The target was phosphoserine phosphatase 2 from Vibrionales, possibly one domain of it, with the sequence: MNKIRTKNIYLVRHGKVLGEAALNGKTDVLVDASLQDEICAEITALPVKFDAVATSPLRRCYDLAERAAQAKSIALQSIDELQEMNFGDVDGVPFDLLSDQWDSLESFWQDPANHQLAGAESLQAFHQRVIQGWSQLISCTNDNTLLVTHGGVIRMILAYCLDIDWKKPTLYSNLAIGNASLTHIQITQTDDNNYISVKVIGQPLLAT
The starting binder, a minibinder of 76 residues, had the sequence: MTEKERNELLYNYLERLVEKYYAIAKADGAPEEYIKALEDLMEELPEAKGMDSEKLQEIKEKVFVVIMKTEGFPFQ

Backbone model:
Amino acid sequence: MNKIRTKNIYLVRHGKVLGEAALNGKTDVLVDASLQDEICAEITALPVKFDAVATSPLRRCYDLAERAAQAKSIALQSIDELQEMNFGDVDGVPFDLLSDQWDSLESFWQDPANHQLAGAESLQAFHQRVIQGWSQLISCTNDNTLLVTHGGVIRMILAYCLDIDWKKPTLYSNLAIGNASLTHIQITQTDDNNYISVKVIGQPLLAT
Amino acid sequence: MTEKERNELLYNYLERLVEKYYAIAKADGAPEEYIKALEDLMEELPEAKGMDSEKLQEIKEKVFVVIMKTEGFPFQ
């Protein structure tokens, strides 16, 4: 007997962060509390009955996911593999203080697969752990899941689902995944196969 | 490829890059400081057309600093 099960993952990129403009990966920057409340209100207003909430452990994601989980009395899990790329020596350093590093930042931005920043994880390592975290999430959820995560992570997940080469720079420069945006991925499972449908990419949750 | 041809390719690339991020910044309602910085680059960039590699490198650095502040890397 063929059993059909459908999983819906609603991916939200965290809101705009506080502080000086910087490349924030591992650095645990915050989102303004009133903005977190505003985004949470839009999430809880979606016509979706969530039965799981997952999040990056970084506070810009976790603080939103915690709000959403509490509002609906839903279990919250943190997934380390779904945190943003570690940018190493430049991570969290304001751009104004990086004039000596900007050639390497430009090279990374133009071709991240081939230009690893000093002290950073490689794009390949980032790709591998994100897919591992995604696979873990899919294996442990059943119905409607909220995932609060980061722009790089969402792009990697979309590339995986759409069989797009994650090494191509245009995946990162041309695929718009805005702050506080919604991406919806549906996975339909039969006995032998998974079928993926990307329903929404980067839809803003907030009125602009 | 000659140095002149290489510089022309870089100039054209920078012009397109500034135009792209200015359009995005306007559409997204970026802070006025960043929009002004992009407008200033659009006025300055033509002055580097046909210039030597040192001058062109200087404006390249300005362009990327402003863009990083305005848009950031896609991995945030």
The structures were computed models, and the binding outcomes were estimated from predicted interface scores; neither has been measured.

The first variant carried two mutations on the binder's helix 2, E33K and M42K. Neither old residue held a steady contact with the target. Predicted affinity was essentially unchanged, so the starting design remained the current lead. K33 and K42 made no steady contact either, which fits a swap of charge and polarity away from the interface.

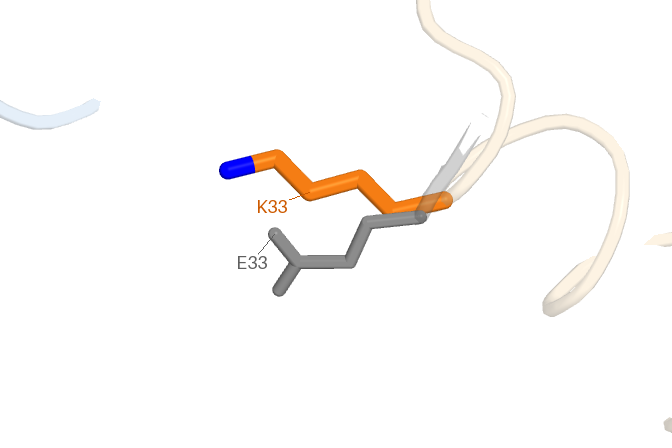
Close-up of binder mutation E33K, with the old side chain gray and the new one orange; target residues are blue in these views, but none is close enough to be drawn here. Dashes in these pictures mark polar contacts in a single prediction; the text counts only contacts that most of the models share.

The next variant combined F64E and V65K on helix 3 with F75I in the C-terminal loop. F64 had packed against target residues W102, E106 and W109, V65 had touched nothing steadily, and F75 had filled a pocket lined by M85, F87, F108, P112, L123, F126, G152 and Y172. Predicted affinity rose, and the triple mutant became the current lead. E64 hydrogen-bonded to W102 but sat near the like charge of E106. K65 gained a hydrogen bond to S99 and packed on W102, while I75 kept F87, F108 and Y172 and paired backbone to backbone with G152. The new polar contacts of K65 may have helped, but the three mutations were not separated.

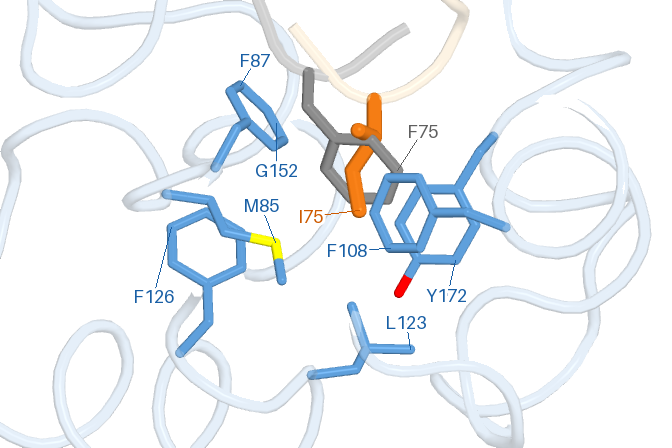
Close-up of binder mutation F75I, with target residues M85, F87, F108, L123, F126, G152 and Y172.

E61H, E64L and P74R were then made together. E61, on helix 3, had hydrogen-bonded to S99 and packed on W102; E64 had the contacts just described; P74, in the loop, had packed on W109, Y172 and S173, with a backbone hydrogen bond to R155. The variant ranked level with the current lead, which was kept. H61 still packed on W102, and L64 covered W102, E106 and W109 without the charge clash, but R74 only grazed R155 and Y172. Gains and losses possibly offset each other.

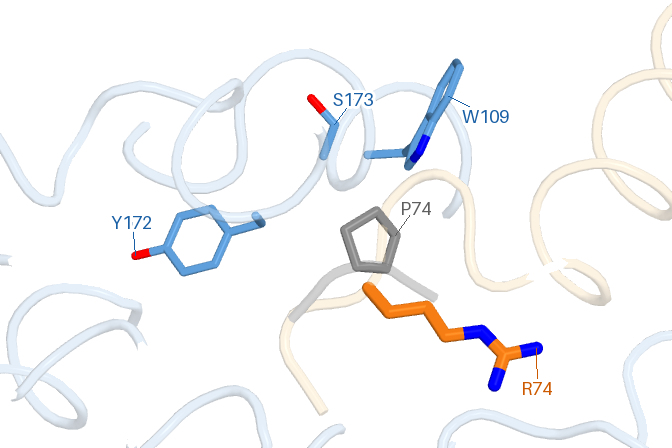
Close-up of binder mutation P74R, with target residues W109, Y172 and S173.

The same three mutations were next joined by M68F. M68, on helix 3, had packed on F95, W102 and W109. This variant ranked higher than the current lead and replaced it. F68 kept those three contacts and added L105, H61 hydrogen-bonded to D103, and R74 made a backbone hydrogen bond to R155. Because the preceding variant differed only at position 68, the comparison points to M68F, in the company of the other three, as the source of the gain; a phenylalanine ring probably suits this aromatic, greasy patch better than methionine.

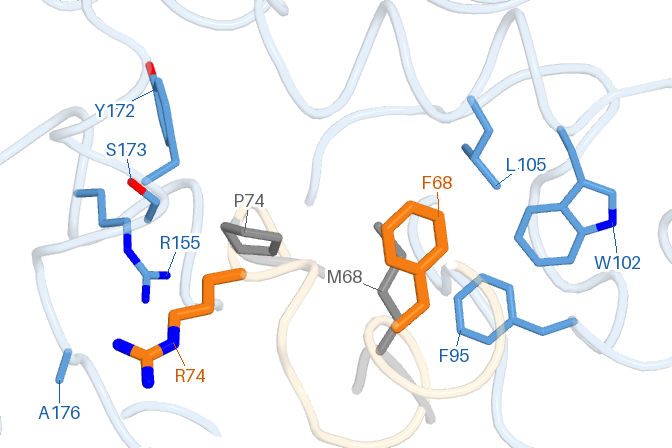
Close-up of binder mutations P74R and M68F, with target residues F95, W102, L105, R155, Y172, S173 and A176.

E33K returned, this time with S53A near the start of helix 3. Neither E33 nor S53 had touched the target steadily. Predicted affinity rose again, and both mutations entered the current lead. The new residues also made no steady contact. Elsewhere, I67 packed on W109 and E71 formed a salt bridge with R13, but nothing ties these changes directly to either mutation, so the contacts leave the gain unexplained.

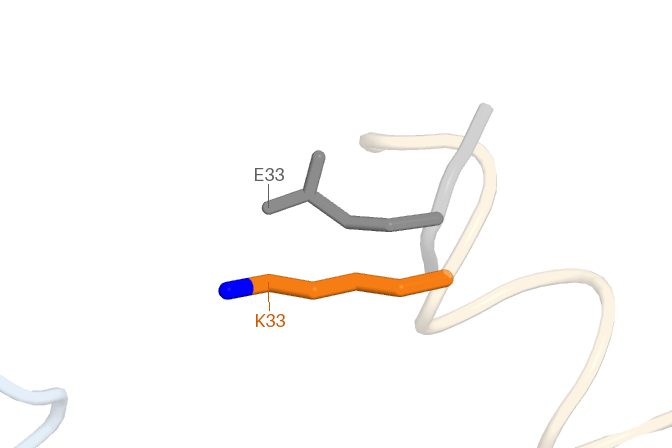
Close-up of binder mutation E33K, with no target residue close enough to be drawn.

K69Y on helix 3 and Q76L at the C-terminus came next. K69 had packed on F95 and formed a salt bridge with D96. Q76 had hydrogen-bonded through its side chain to the backbone of A22 and N24, and through its own backbone to R13, while packing on L23, E84 and F87. Predicted affinity fell sharply, and the current lead stood. Y69 still hydrogen-bonded to D96 but lost the ionic pairing; L76 kept the backbone bond to R13 and packing on L23 and F87. Leucine has no polar group to replace the lost side-chain hydrogen bonds, a likely part of the cost.

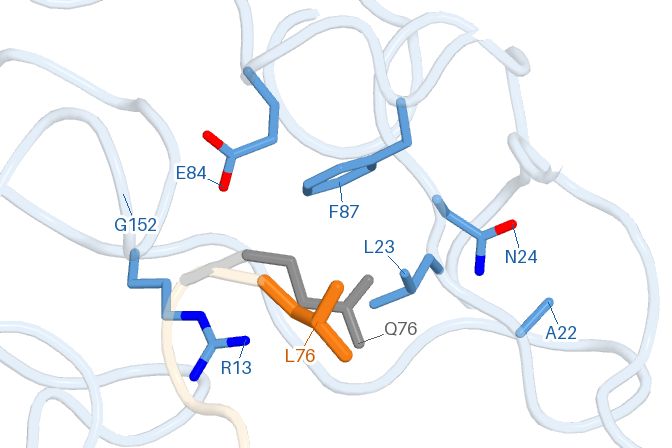
Close-up of binder mutation Q76L, with target residues R13, A22, L23, N24, E84, F87 and G152.

Another variant carried L17V on helix 1 with E71M and F73L in the loop. L17 had packed on W109, E71 had paired with R13, and F73 had packed on F108, W109, P112 and Y172. The variant ranked far lower and was set aside. V17 lost its contact, M71 merely brushed S173, and L73 was left with slight contact to R13 and N179. The loss of hydrophobic packing, aromatic packing included, plausibly contributed, though the mutations were not tested apart.

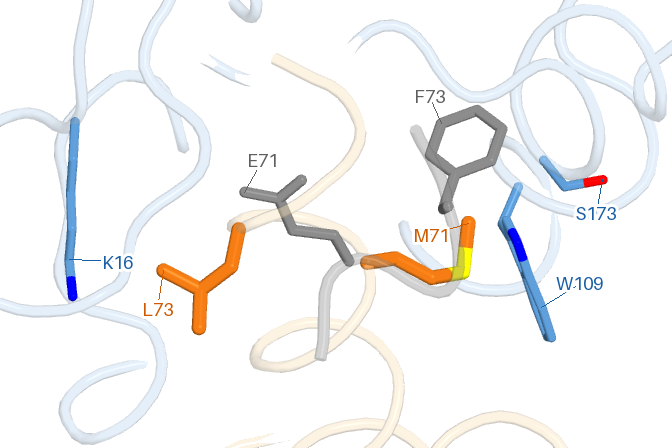
Close-up of binder mutations F73L and E71M, with the old binder laid onto the new pose and target residues K16, W109 and S173.

Four mutations followed: Y34V on helix 2, K65P and F68G on helix 3, and I75L in the loop. Y34 had barely met A21; K65 had packed on F95 and W102 and paired with D96; F68 had covered F95, W102, L105 and W109; I75 had packed on F87, F108 and Y172. Predicted affinity dropped steeply, leaving the current lead in place. P65 kept only W102, G68 hardly reached F95 and W109, and L75 held its three packing partners but not the backbone bond to G152. Contacts from L17, Y21 and H61 also vanished. Proline and glycine both tend to disturb helices, which may explain the wider damage.

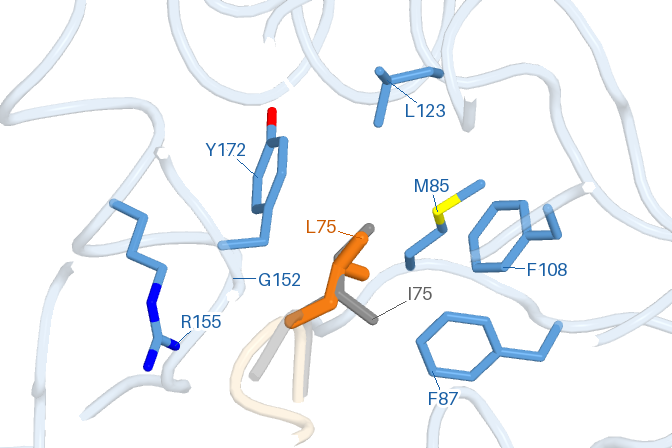
Close-up of binder mutation I75L, with target residues M85, F87, F108, L123, G152, R155 and Y172.

K65I and Q76Y were tried together, replacing the same K65 and Q76 contacts described above. This variant ranked lower, and the current lead was retained. I65 packed on W102 but could not pair with D96. Y76 kept its backbone bond to R13 and packing on L23 and F87, but lost the side-chain hydrogen bonds to A22 and N24. Lost polar contacts at both positions offer a likely explanation.

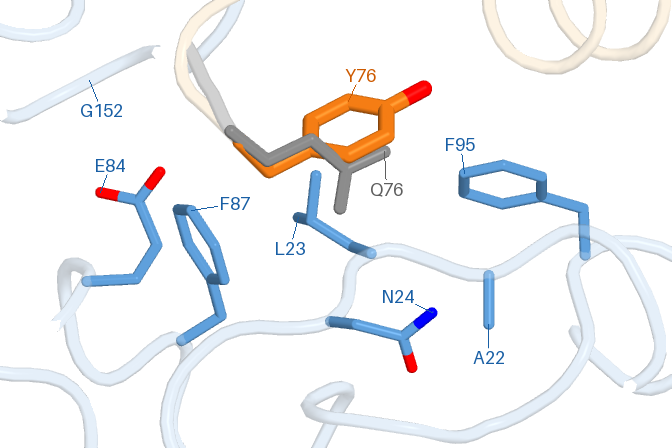
Close-up of binder mutation Q76Y, with target residues A22, L23, N24, E84, F87, F95 and G152.

The following variant joined F68M, R74K, I75F and Q76G. In the current lead, R74 used its backbone to bond with R155 and Y172 and its side chain to reach the backbone of S173; the other three had the roles already given. Predicted affinity fell, so none of the four was kept. M68 lost W109, K74 kept only the bond to R155, F75 gave up F108 while touching E84 and F126, and G76 held on through backbone bonds to R13, H14 and E84. The smaller set of side-chain contacts at positions 68, 74 and 76 may account for the drop.

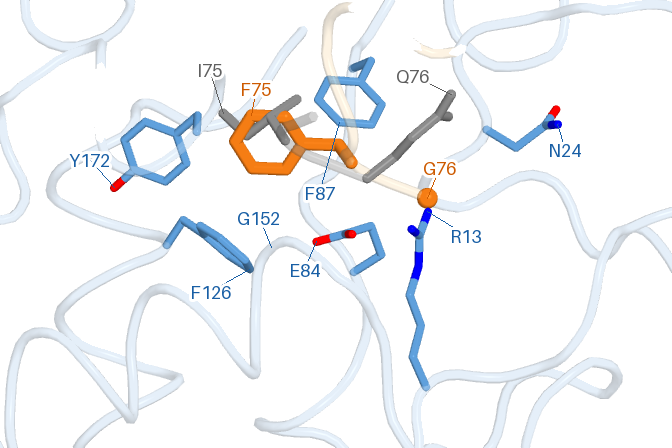
Close-up of binder mutations I75F and Q76G, with target residues R13, N24, E84, F87, F126, G152 and Y172.

R16E on helix 1 was combined with Q57T and T70S on helix 3 and E71G in the loop. R16 and T70 had made no steady contact, Q57 had hydrogen-bonded to D103, and E71 had paired with R13. Predicted affinity rose, and the variant became the current lead. T57 only skimmed D103 and G71 touched nothing, while K65 lost F95 and D96 and F73 regained L23. More contacts disappeared than formed, so they do not explain the improvement; they do suggest that the E71 salt bridge was dispensable.

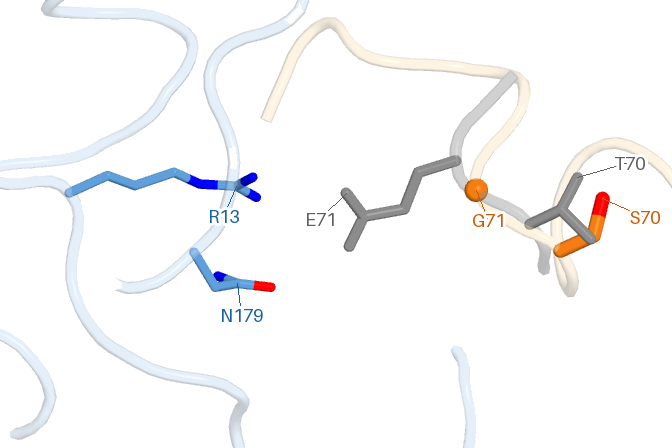
Close-up of binder mutations E71G and T70S, with target residues R13 and N179.

Y13R on helix 1, K65W and K69F on helix 3, and Q76H at the C-terminus were made next. Y13 had hydrogen-bonded to E106 and Q110, K65 had packed on W102, K69 had paired with D96 and packed on A21 and F95, and Q76 had its usual contacts plus a backbone pairing with G151. The variant ranked far lower, and the current lead was unchanged. The model gave no dependable placement for the binder, so the new contacts cannot be read and no single mutation can be blamed.

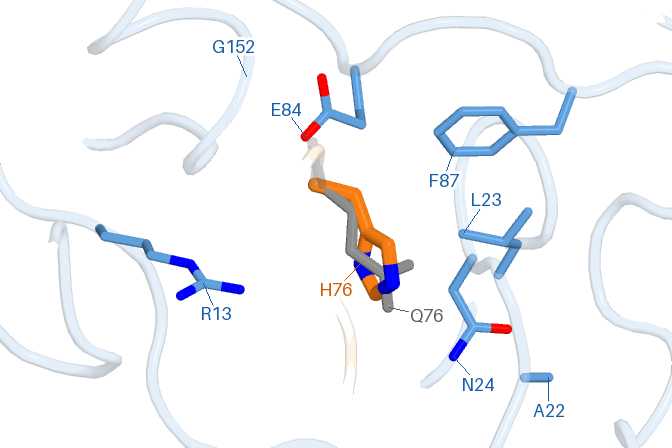
Close-up of binder mutation Q76H, with target residues R13, A22, L23, N24, E84, F87 and G152.

L64S and F68I on helix 3 were paired with I75V in the loop. L64 had packed on W102, E106 and W109; F68 and I75 had their established contacts. Predicted affinity fell by a wide margin, and the current lead survived. S64 touched only E106, whereas I68 and V75 kept the same partners as before. Y13 also lost its hydrogen bonds to E106 and Q110. The small, polar serine probably gave up useful packing against the two tryptophans, though the other mutations may have contributed.

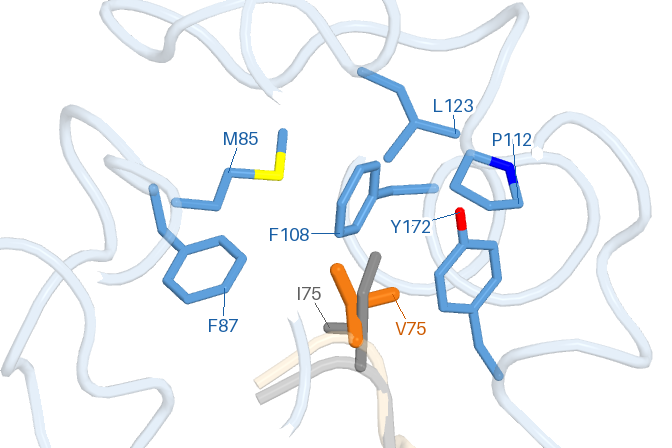
Close-up of binder mutation I75V, with target residues M85, F87, F108, P112, L123 and Y172.

Y13F on helix 1 accompanied K60S, I67Q and K69R on helix 3. Y13 had bonded to E106 and Q110, K60 had paired with D103 and E106, I67 had packed on W109, and K69 had paired with D96. The variant ranked far lower and was not adopted. The binder shifted on the target: F13 and S60 lost steady contact, Q67 just met N174, and R69 paired with E106 instead of D96. L17 and Y21 also left W109. Removing the Y13 hydroxyl and the K60 charge may have weakened the anchoring near E106.

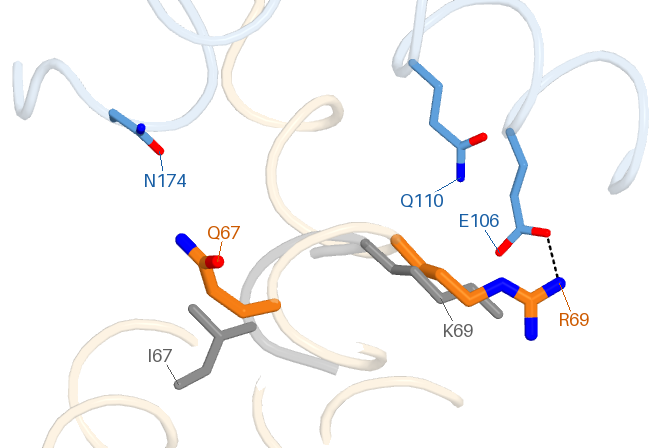
Close-up of binder mutations K69R and I67Q, with the old binder laid onto the new pose and target residues E106, Q110 and N174.

L14V on helix 1 and G72Y in the loop formed the last variant. L14 had made no steady contact, and G72 had only a marginal one with W109. Predicted affinity rose, and both mutations were taken up. V14 remained without contact and Y72 still just brushed W109, while R74 newly packed on A176. These small changes do not clearly explain the result.

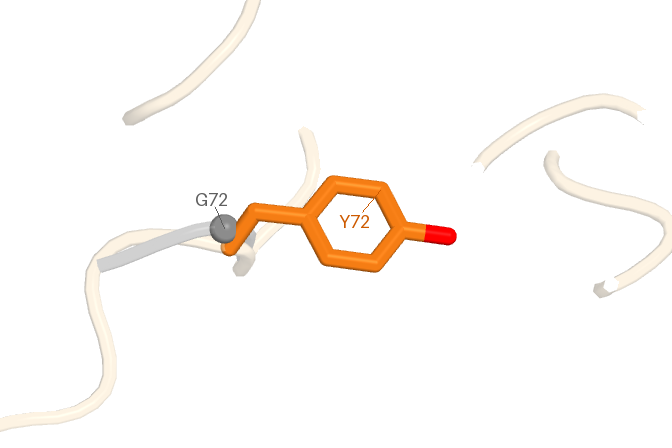
Close-up of binder mutation G72Y, with no target residue close enough to be drawn.

This last variant was the overall best, with predicted affinity far above that of the starting design. Its sequence was: MTEKERNELLYNYVEELVEKYYAIAKADGAPEKYIKALEDLMEELPEAKGMDAEKLTEIKHKVLKVIFKSGYFRIQ

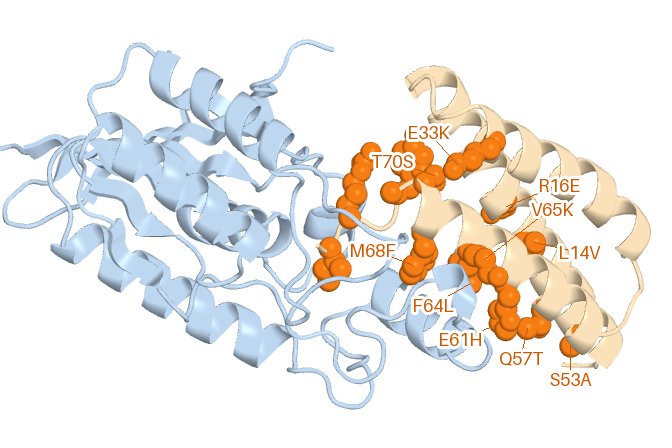
The whole final complex, with the target pale blue, the binder pale orange, and the side chains that differ from the start shown as orange spheres.

Taken together, the predictions favor a binder that covers the target's F95, W102, L105 and W109 with hydrophobic side chains from helix 3. Phenylalanine at 68 has the clearest support; leucine at 64 and isoleucine at 67 fit the same surface, as does L17 from helix 1. Around this patch, the target's acidic residues call for complementary partners: K60 for D103 and E106, K69 for D96, and Y13 for hydrogen bonds to E106 and Q110. In the loop, F73 supplies aromatic packing, I75 fits among F87, F108, P112 and Y172, and Q76 offers a polar side chain to the backbone of A22 and N24.

The predictions advise against proline or glycine within helix 3, and against giving up the lysine at 69 or the glutamine at 76: every replacement tried at either position came in a variant that ranked lower. The same held for replacements of I75 once it was in place, even where valine preserved its contacts. These mutations always came in groups, so their separate costs remain uncertain. Nor did every contact matter equally, since losing the E71 salt bridge accompanied a predicted gain, and several improvements involved residues that scarcely touched the target.